One arginine gives this target site its strongest character: a positive charge that a binder can answer with a negative one. Around it lie small residues, exposed backbone and patches of greasy surface. The target is a CoA-binding protein from a Gammaproteobacteria bacterium, possibly just one domain of it, and the binder is a small protein of 67 residues. Every structure and every verdict on binding here is inferred by computation; none has been measured.

Target sequence: MDSNQESDLQTAEHFRKTRTIAIVGMSADPARASHGVGKYLASYYKIIPVNPDCQAILGYPCYPSISAITEPVDFINIFQRSERVTLFVEEARAKKPAVFWMQLGIRSPVARQALEEAGITVVENQCTKIEHARLNRMGLL
Starting binder sequence: MQKITKKEAMGFVYDVGDFDNKEFLKELDKKAKNGKITVKDFYDLFSKFDPKSGITFEQMVLFFFYQ

Co-folded model of the target and the binder:
């Protein structure tokens, strides 16, 4: 059993335990990657768009910040430029999700360290849609 | 080879790319034919603009064509 299989099993466990995903930076524009990812995930989870510029996306009310969310959040999915990710660390720590997931092209060693110190699993530079679909096709979800 | 529209390509760029979108759009327009670009040509162009992204061709294909 190689380390990729162990990583896949850990990620699959997180997806199986998830009920609610906050999507920070989700766009209302159907052409945007963040919208397509959110739409895919909405078939499996309750999604909470975090976007101060929108009232609702896909019929889900938008929140202006992570802190403004009043219900439990299991999983935070970030569509923010790498240099802006640290701005969300304190809100994320307060929400205590199991997972903080930085999308494709997004990495922050500083955010990763701070969040892992708080016991949060961090993923960088991966797409939740791609990984969910792949794991589901493998029968792991 | 599978194709995407310029709008789909830029939607990916806006959320994933870490570079000047105007310069990218100019190069995209040069490669697009009838408003579309192959995923291979898009990947090659994207990789030139953001060589440190680490995004693979397979990831890009799965992103656009796995439902």
């Amino acid at each position: 059993m190689d380390s990729n299989q162990e990583s896949d099993l850990q990620t699959a466990e997180h997806f199986r335990k998830t009920r609610t995903i906050a999507i920070v930076g989700m766009s209302a524009d159907p052409a945007r990657a963040s919208h397509g990812v959110g739409k895919y995930l909405a078939s499996y989870y309750k999604i909470i768009p975090v976007n101060p510029d929108c009232q609702a996306i896909l019929g889900y009310p938008c929140y202006p910040s992570i802190s403004a969310i009043t219900e439990p959040v299991d999983f935070i999915n970030i569509f923010q430029r790498s240099e802006r990710v640290t701005l969300f660390v304190e809100e994320a720590r307060a929400k205590k999700p199991a997972v903080f997931w930085m999308q494709l092209g997004i990495r922050s060693p500083v955010a990763r360290q701070a969040l892992e110190e708080a016991g949060i699993t961090v993923v960088e530079n991966q797409c939740t849609k791609i990984e969910h679909a792949r794991l589901n096709r493998m029968g792991l979800l | 080879m599978q194709k995407i529209t310029k709008k789909e390509a830029m939607g990916f760029v806006y959320d994933v790319g870490d570079f000047d979108n105007k310069e990218f759009l100019k190069e995209l327009d040069k490669k697009a034919k009838n408003g579309k670009i192959t995923v291979k040509d898009f990947y090659d162009l994207f990789s030139k603009f953001d060589p440190k992204s680490g995004i693979t061709f397979e990831q890009m294909v799965l992103f656009f064509f796995y439902q």

The arginine is the target's Arg32. In the starting model, Asp15 on the binder's first helix forms a salt bridge with it and hydrogen-bonds to the target's Ala33 and Ser34. Binder residues Phe12, Val16 and Ile55 lie against the target's Leu104, while Leu62 and Phe63 on the fourth helix cover Ile130. This design is the first current lead, and each variant below is compared with the lead of its moment.

The first variant carries Leu62His. Leu62, on the binder's fourth helix, rests against the target's Ile130. The complex between the target and the Leu62His variant is predicted to bind less tightly than the current lead, which stays. The model does not place His62 reliably, so no new contacts can be read. Histidine is more polar than leucine, which probably suits a greasy neighbor like Ile130 poorly.

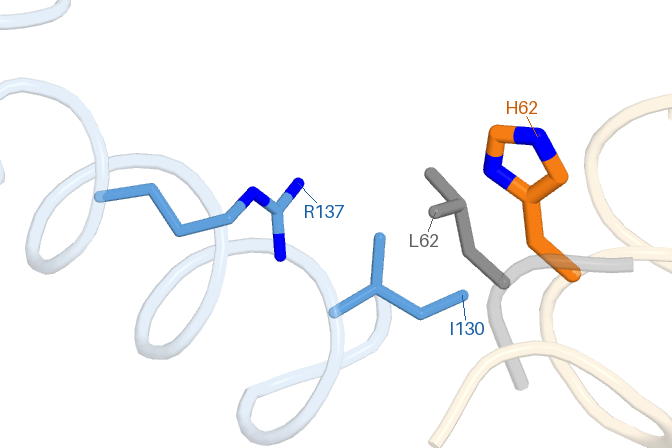
Leu62His in close-up, with the old side chain in gray, the new one in orange and the target's Ile130 and Arg137 in blue. Throughout, dashed lines are the polar contacts of just the one model drawn; the text follows the consensus of the predictions, so the two can differ.

Next comes Gln59Phe, also on the fourth helix. Gln59 makes only light contact with the target's Leu104, Asn125, Gln126 and Ile130. Gln59Phe is predicted to leave the binder's hold on the target looser than in the current lead, so it is dropped. The position of Phe59 is uncertain. Phenylalanine lacks glutamine's polar amide, which may matter at a spot with both polar and greasy neighbors.

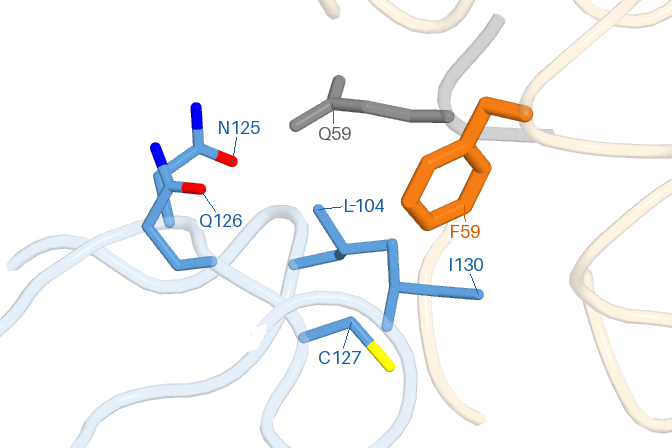
Gln59Phe beside the target's Leu104, Asn125, Gln126, Cys127 and Ile130.

Asp15Val replaces the residue that faces the target's Arg32. Besides the salt bridge, Asp15's side chain hydrogen-bonds to the backbone of Ala33 and Ser34 and to the side chain of Ser34, and it lies against Phe79. Against the current lead, Asp15Val likely loses on binding, and by a wide margin; the lead stands. Val15 has no dependable placement, but valine has neither a charge for Arg32 nor a polar group for hydrogen bonds, a likely reason for the drop.

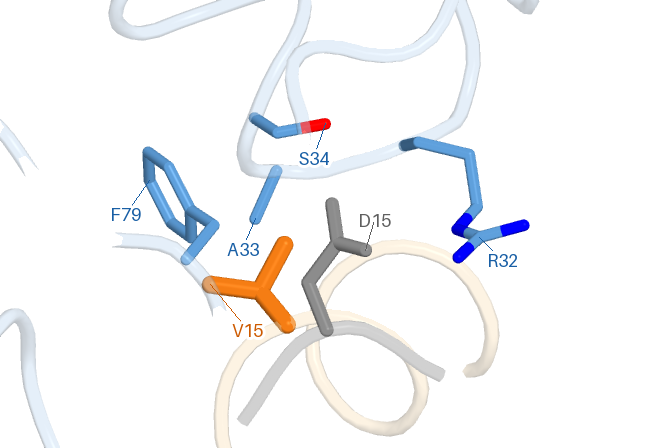
Asp15Val, laid onto the earlier design's pose, with the target's Arg32, Ala33, Ser34 and Phe79.

Phe63Ile is another fourth-helix replacement. Phe63 covers the target's Ala33, Cys127 and Ile130, and its backbone hydrogen-bonds to Lys129. Incorporating Phe63Ile is predicted to reduce affinity, and the current lead is unchanged. Ile63 cannot be placed with confidence. Shape is one possible reason: isoleucine branches close to the backbone, and phenylalanine does not.

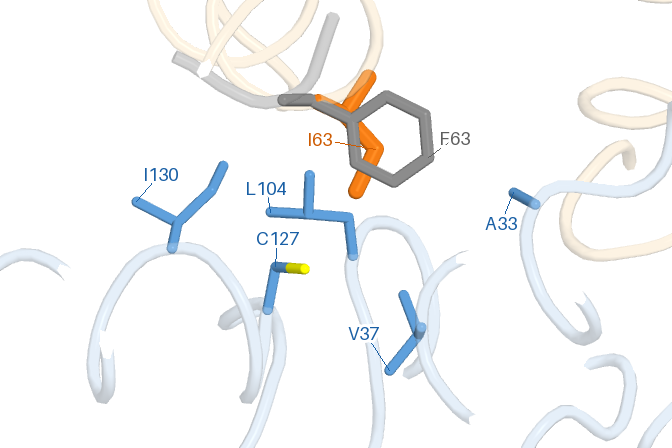
Phe63Ile near the target's Ala33, Val37, Leu104, Cys127 and Ile130.

Asp15Asn returns to the first helix and the residue that bridges to the target's Arg32 and bonds to Ala33 and Ser34. Asparagine is nearly the same size as aspartate but carries no charge. The Asp15Asn change seems, by prediction, to hurt badly, so Asp15 remains in the lead. Asn15 is not modelled reliably. With size almost constant, the missing negative charge is the natural suspect.

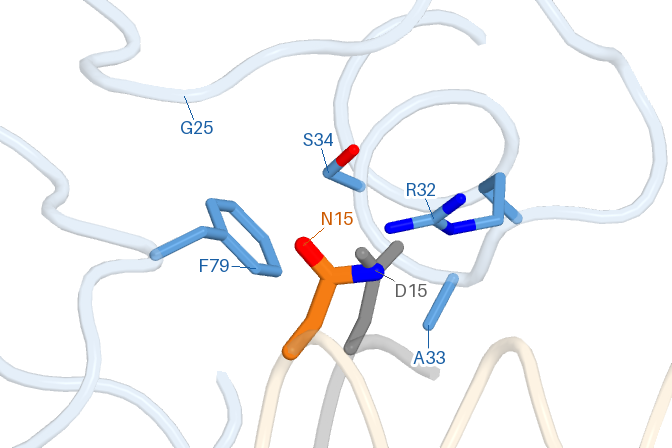
Asp15Asn with the target's Gly25, Arg32, Ala33, Ser34 and Phe79.

Gln67Met alters the binder's last residue, which has no steady contact with the target. Predicted binding with Gln67Met holds at about the same level, and the current lead is kept. Met67 only grazes the target's Tyr40, so this chain end probably contributes little either way.

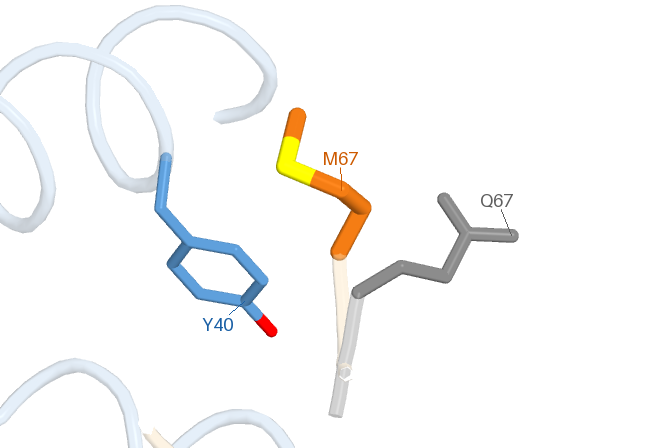
Gln67Met near the target's Tyr40.

The following variant combines Asp15Gln, Ser53Gln and Gln59Tyr. Asp15 holds Arg32, Ala33 and Ser34 as before; Ser53, in a loop, uses its backbone to hydrogen-bond to the target's Arg107 and Asn125; Gln59 lightly meets Leu104 and its neighbors. The complex between the target and this triple variant is predicted to bind far less tightly than the current lead, which stays. None of the three new side chains is placed dependably. Losing the charge opposite Arg32 may contribute, but the replacements cannot be separated.

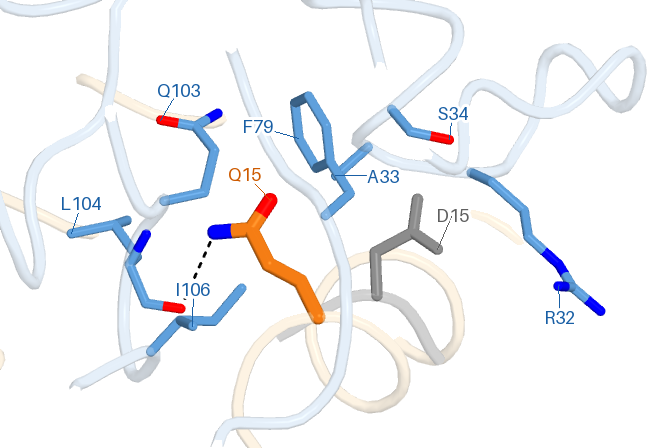
Asp15Gln from the triple variant, with the target's Arg32, Ala33, Ser34, Phe79, Gln103, Leu104 and Ile106.

Another triple variant joins Glu8Leu, Gly54Val and Tyr66Trp. Glu8, on the first helix, just reaches the target's Ala31; Gly54, in a loop, lightly meets Arg107 and Asn125; Tyr66, near the chain end, lies against Ala133 and Arg137. Together they are predicted to leave the hold on the target about as it was, and the current lead is retained. Val54 now sits against Arg107 and Asn125, with a backbone hydrogen bond to Asn125, while Trp66 keeps tyrosine's contacts. Elsewhere, Phe12 and Val16 lose their contact with Leu104, so gains and losses may cancel.

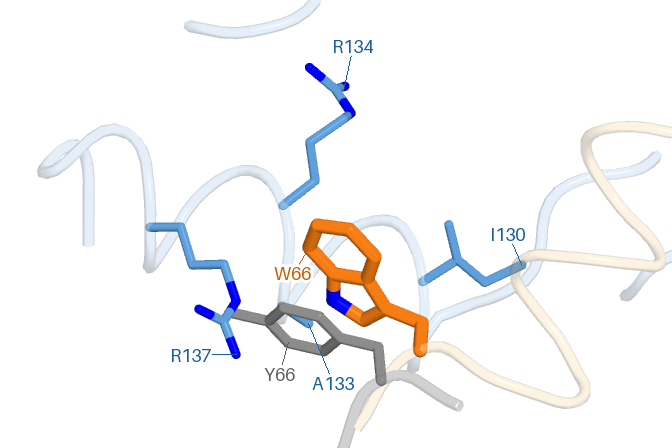
Tyr66Trp from the triple variant, with the target's Ile130, Ala133, Arg134 and Arg137.

Asp15Arg reverses the charge at the position that bridges to the target's Arg32. Against the current lead, Asp15Arg likely loses on binding, and heavily, so it is not carried forward. Arg15 has no trustworthy placement. Two positive charges facing each other should repel, which is probably part of the cost.

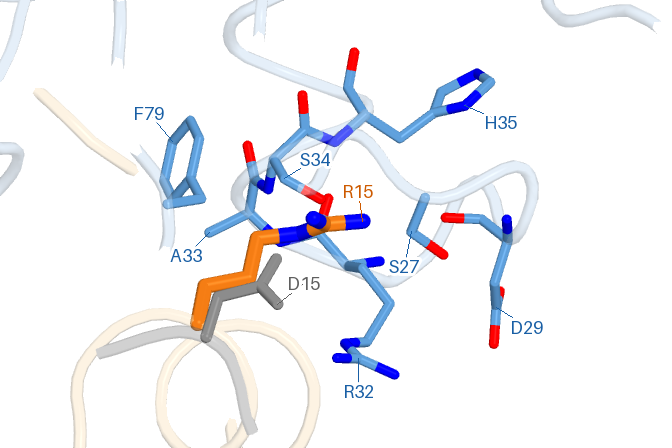
Asp15Arg, laid onto the earlier design's pose, with the target's Ser27, Asp29, Arg32, Ala33, Ser34, His35 and Phe79.

Val16Ile, Phe63Leu and Tyr66Leu arrive together. Val16 rests against the target's Leu104; Phe63 covers Ala33, Cys127 and Ile130; Tyr66 lies against Ala133 and Arg137. Incorporating all three is predicted to boost affinity greatly, and this variant becomes the current lead. Ile16 keeps Leu104, and Leu63 keeps Ala33 and the backbone bond to Lys129. Leu66 adds a backbone hydrogen bond to Lys129, and the binder's Lys7 gains a salt bridge with the target's Asp29. These gains may help, but no single replacement can claim the credit.

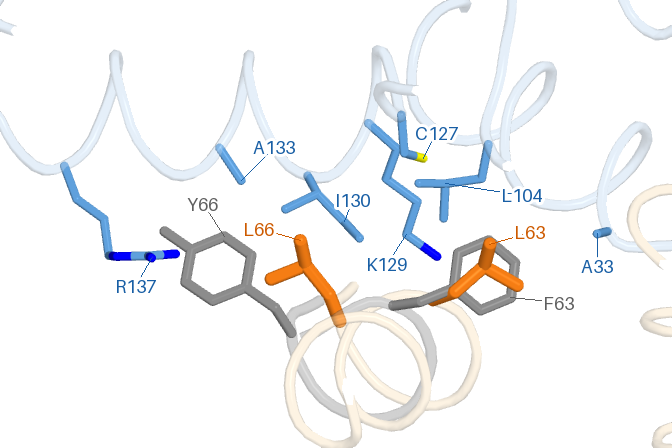
Phe63Leu and Tyr66Leu with the target's Ala33, Leu104, Cys127, Lys129, Ile130, Ala133 and Arg137.

On this new lead, Asp15Ile, Lys52Asp and Ser53Asn are combined. Asp15 still bridges to Arg32 and bonds to Ala33 and Ser34, while the loop residues Lys52 and Ser53 only skim Arg107, and Ser53 also Asn125. The combined change seems, by prediction, to hurt severely, and the lead does not move. All three new side chains are uncertain in the model. Isoleucine cannot offer Arg32 a charge, a plausible but unisolated cause.

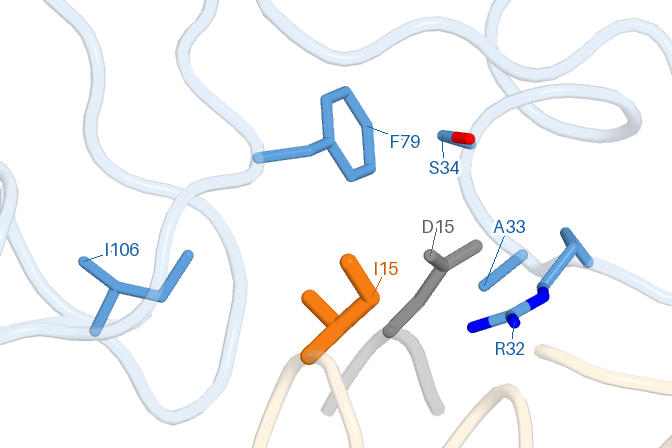
Asp15Ile from the triple variant, with the target's Arg32, Ala33, Ser34, Phe79 and Ile106.

Leu66Met tests the position near the chain end where Leu66 lies against the target's Lys129 and Ala133 and its backbone bonds to Lys129. Predicted binding with Leu66Met worsens, and leucine stays in the lead. Met66 shows the same contacts as Leu66, so they do not explain the result.

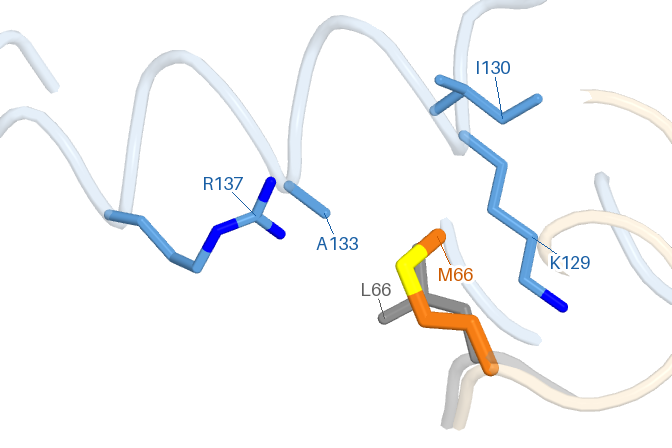
Leu66Met with the target's Lys129, Ile130, Ala133 and Arg137.

Gln59Ile follows on the fourth helix, where Gln59 now rests against Leu104 and Ile130. The complex between the target and the Gln59Ile variant is predicted to bind much less tightly than the current lead, which remains. Ile59 keeps Leu104 but loses Ile130, and the binder's Leu63 loses Ala33. As with phenylalanine here, the amide is gone, which may be part of the reason.

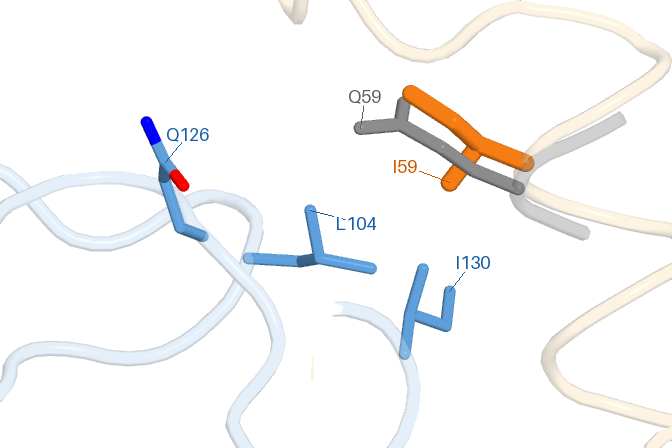
Gln59Ile with the target's Leu104, Gln126 and Ile130.

Ile16Asn puts a polar side chain on the first helix where Ile16 lies against the target's Leu104. Ile16Asn is predicted to leave the binder's hold on the target much tighter than before, so it becomes the current lead. Asn16 still touches Leu104 and now hydrogen-bonds to its backbone, something isoleucine's side chain cannot do. Gly11 regains a backbone-to-backbone bond with Ala33, and Asp18 exchanges a salt bridge with Arg81 for hydrogen bonds to Ser82. The new polar contacts probably help.

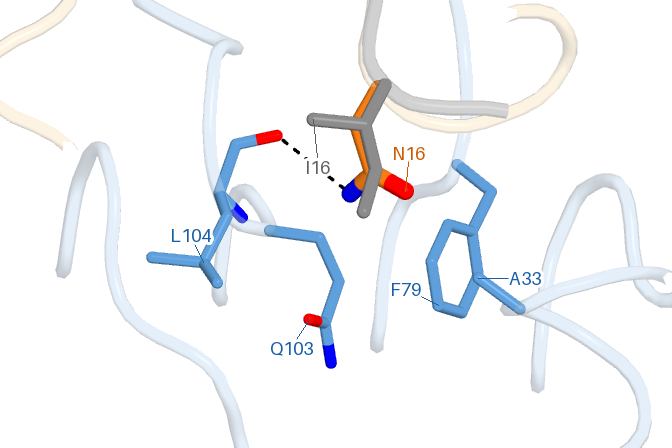
Ile16Asn with the target's Ala33, Phe79, Gln103 and Leu104.

Asp15Val is now tried on the new lead, where Asp15 keeps its salt bridge with Arg32 and its hydrogen bonds to Ala33 and Ser34. Against the current lead, Asp15Val likely loses on binding by a large margin, and aspartate stays. Val15 makes only loose contact with Arg32, Phe79, Gln80, Arg81 and Ile106. Valine cannot replace the charge or the hydrogen bonds, the likeliest explanation.

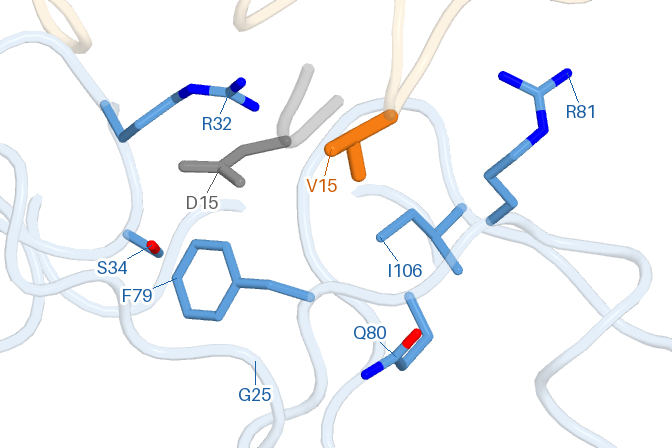
Asp15Val on the newer lead, with the target's Gly25, Arg32, Ser34, Phe79, Gln80, Arg81 and Ile106.

Lys52Trp alters a loop residue whose backbone hydrogen-bonds to the target's Arg107. Incorporating Lys52Trp is predicted to reduce affinity sharply, and the lead is unchanged. Trp52 merely brushes Arg107, the backbone bond is gone, and Gly11 loses its bond to Ala33. Tryptophan's bulk may disturb the loop.

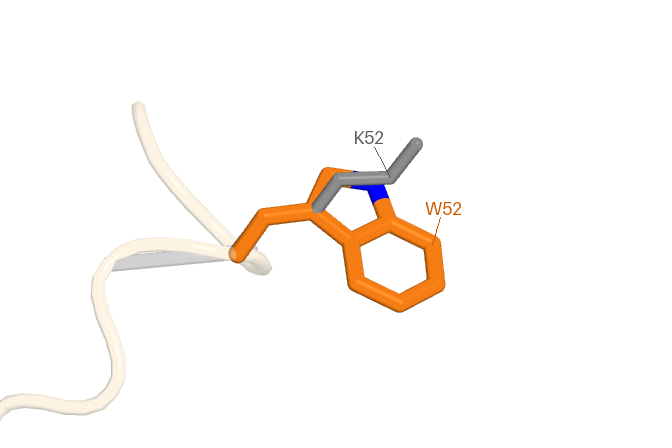
Lys52Trp, with no target residue close enough to be drawn.

Phe12Ile, Asp15Glu and Asn21Asp come as a set. Phe12 slightly touches the target's Ala33, Asp15 holds Arg32, Ala33 and Ser34, and Asn21, on the second helix, hydrogen-bonds through its side chain to Arg81. The set seems, by prediction, to hurt badly, and the current lead stays. No new side chain is placed reliably. Glutamate keeps the charge but is longer, so a poorer fit at position 15 is possible; the contacts cannot settle which replacement matters.

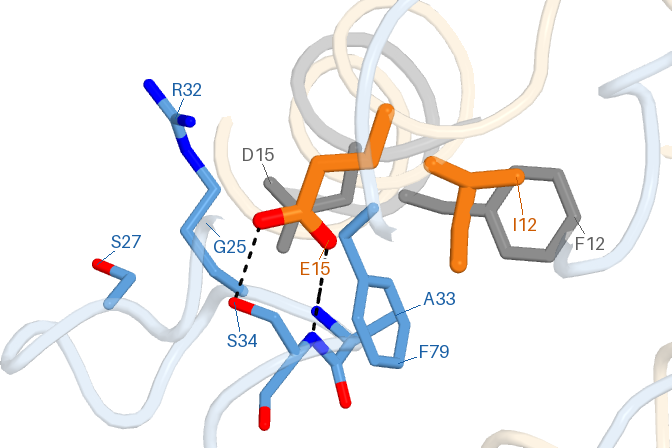
Phe12Ile and Asp15Glu with the target's Gly25, Ser27, Arg32, Ala33, Ser34 and Phe79.

Phe19His changes a loop residue whose backbone hydrogen-bonds to the target's Arg81. Predicted binding with Phe19His worsens greatly, and phenylalanine is kept. His19 lies against Arg81 without that backbone bond, while Asp18 loses its bonds to Ser82 and Gly11 its bond to Ala33. These lost polar contacts probably outweigh the new one.

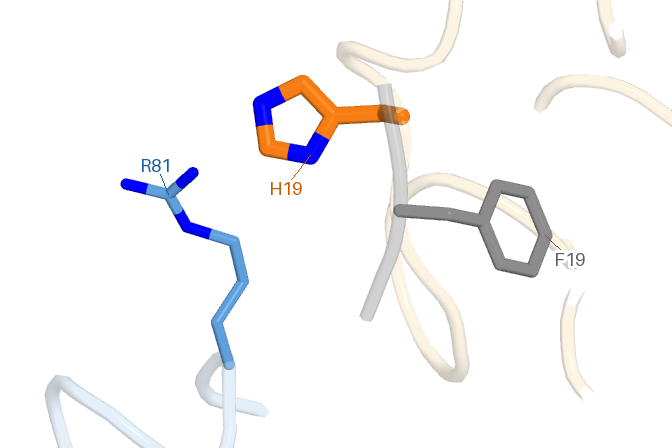
Phe19His with the target's Arg81, the old binder laid onto the new pose.

The overall best is therefore the variant that gained Asn16. It differs from the starting design by Val16Asn, Phe63Leu and Tyr66Leu, and is predicted to bind far better.

Final binder sequence: MQKITKKEAMGFVYDNGDFDNKEFLKELDKKAKNGKITVKDFYDLFSKFDPKSGITFEQMVLLFFLQ

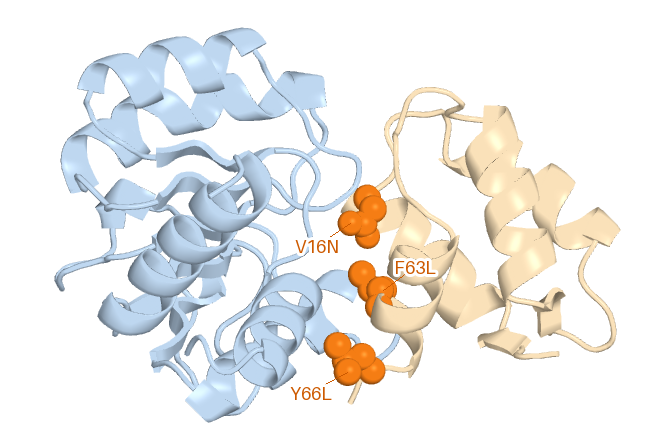
The whole final complex, with the target in pale blue, the binder in pale orange and the side chains that differ from the start as orange spheres.

What the predictions favor, above all, is aspartate at binder position 15, facing the target's Arg32, Ala33 and Ser34. Valine, asparagine and arginine each lose heavily there on their own; glutamine, isoleucine and glutamate appear only in losing combinations, so the case against them is weaker. At position 16, a compact polar side chain that reaches the backbone of Leu104 is favored over a purely greasy one.

On the fourth helix, the predictions favor leucine at 62 against Ile130 and glutamine at 59, where phenylalanine and isoleucine both lose. Leucine at 63 and 66 belongs to a winning combination, though its separate share is unknown; isoleucine at 63 in the starting design and methionine at 66 in the later lead are both disfavored. In the loops, it looks wise to keep Phe19 and Lys52, whose backbones bond to Arg81 and Arg107, and to avoid tryptophan at 52. The chain end at 67 seems indifferent to methionine. In short, this target appears to want a negative charge for Arg32, polar groups for the exposed backbone, and well-fitted greasy side chains near Ile130 and Ala133.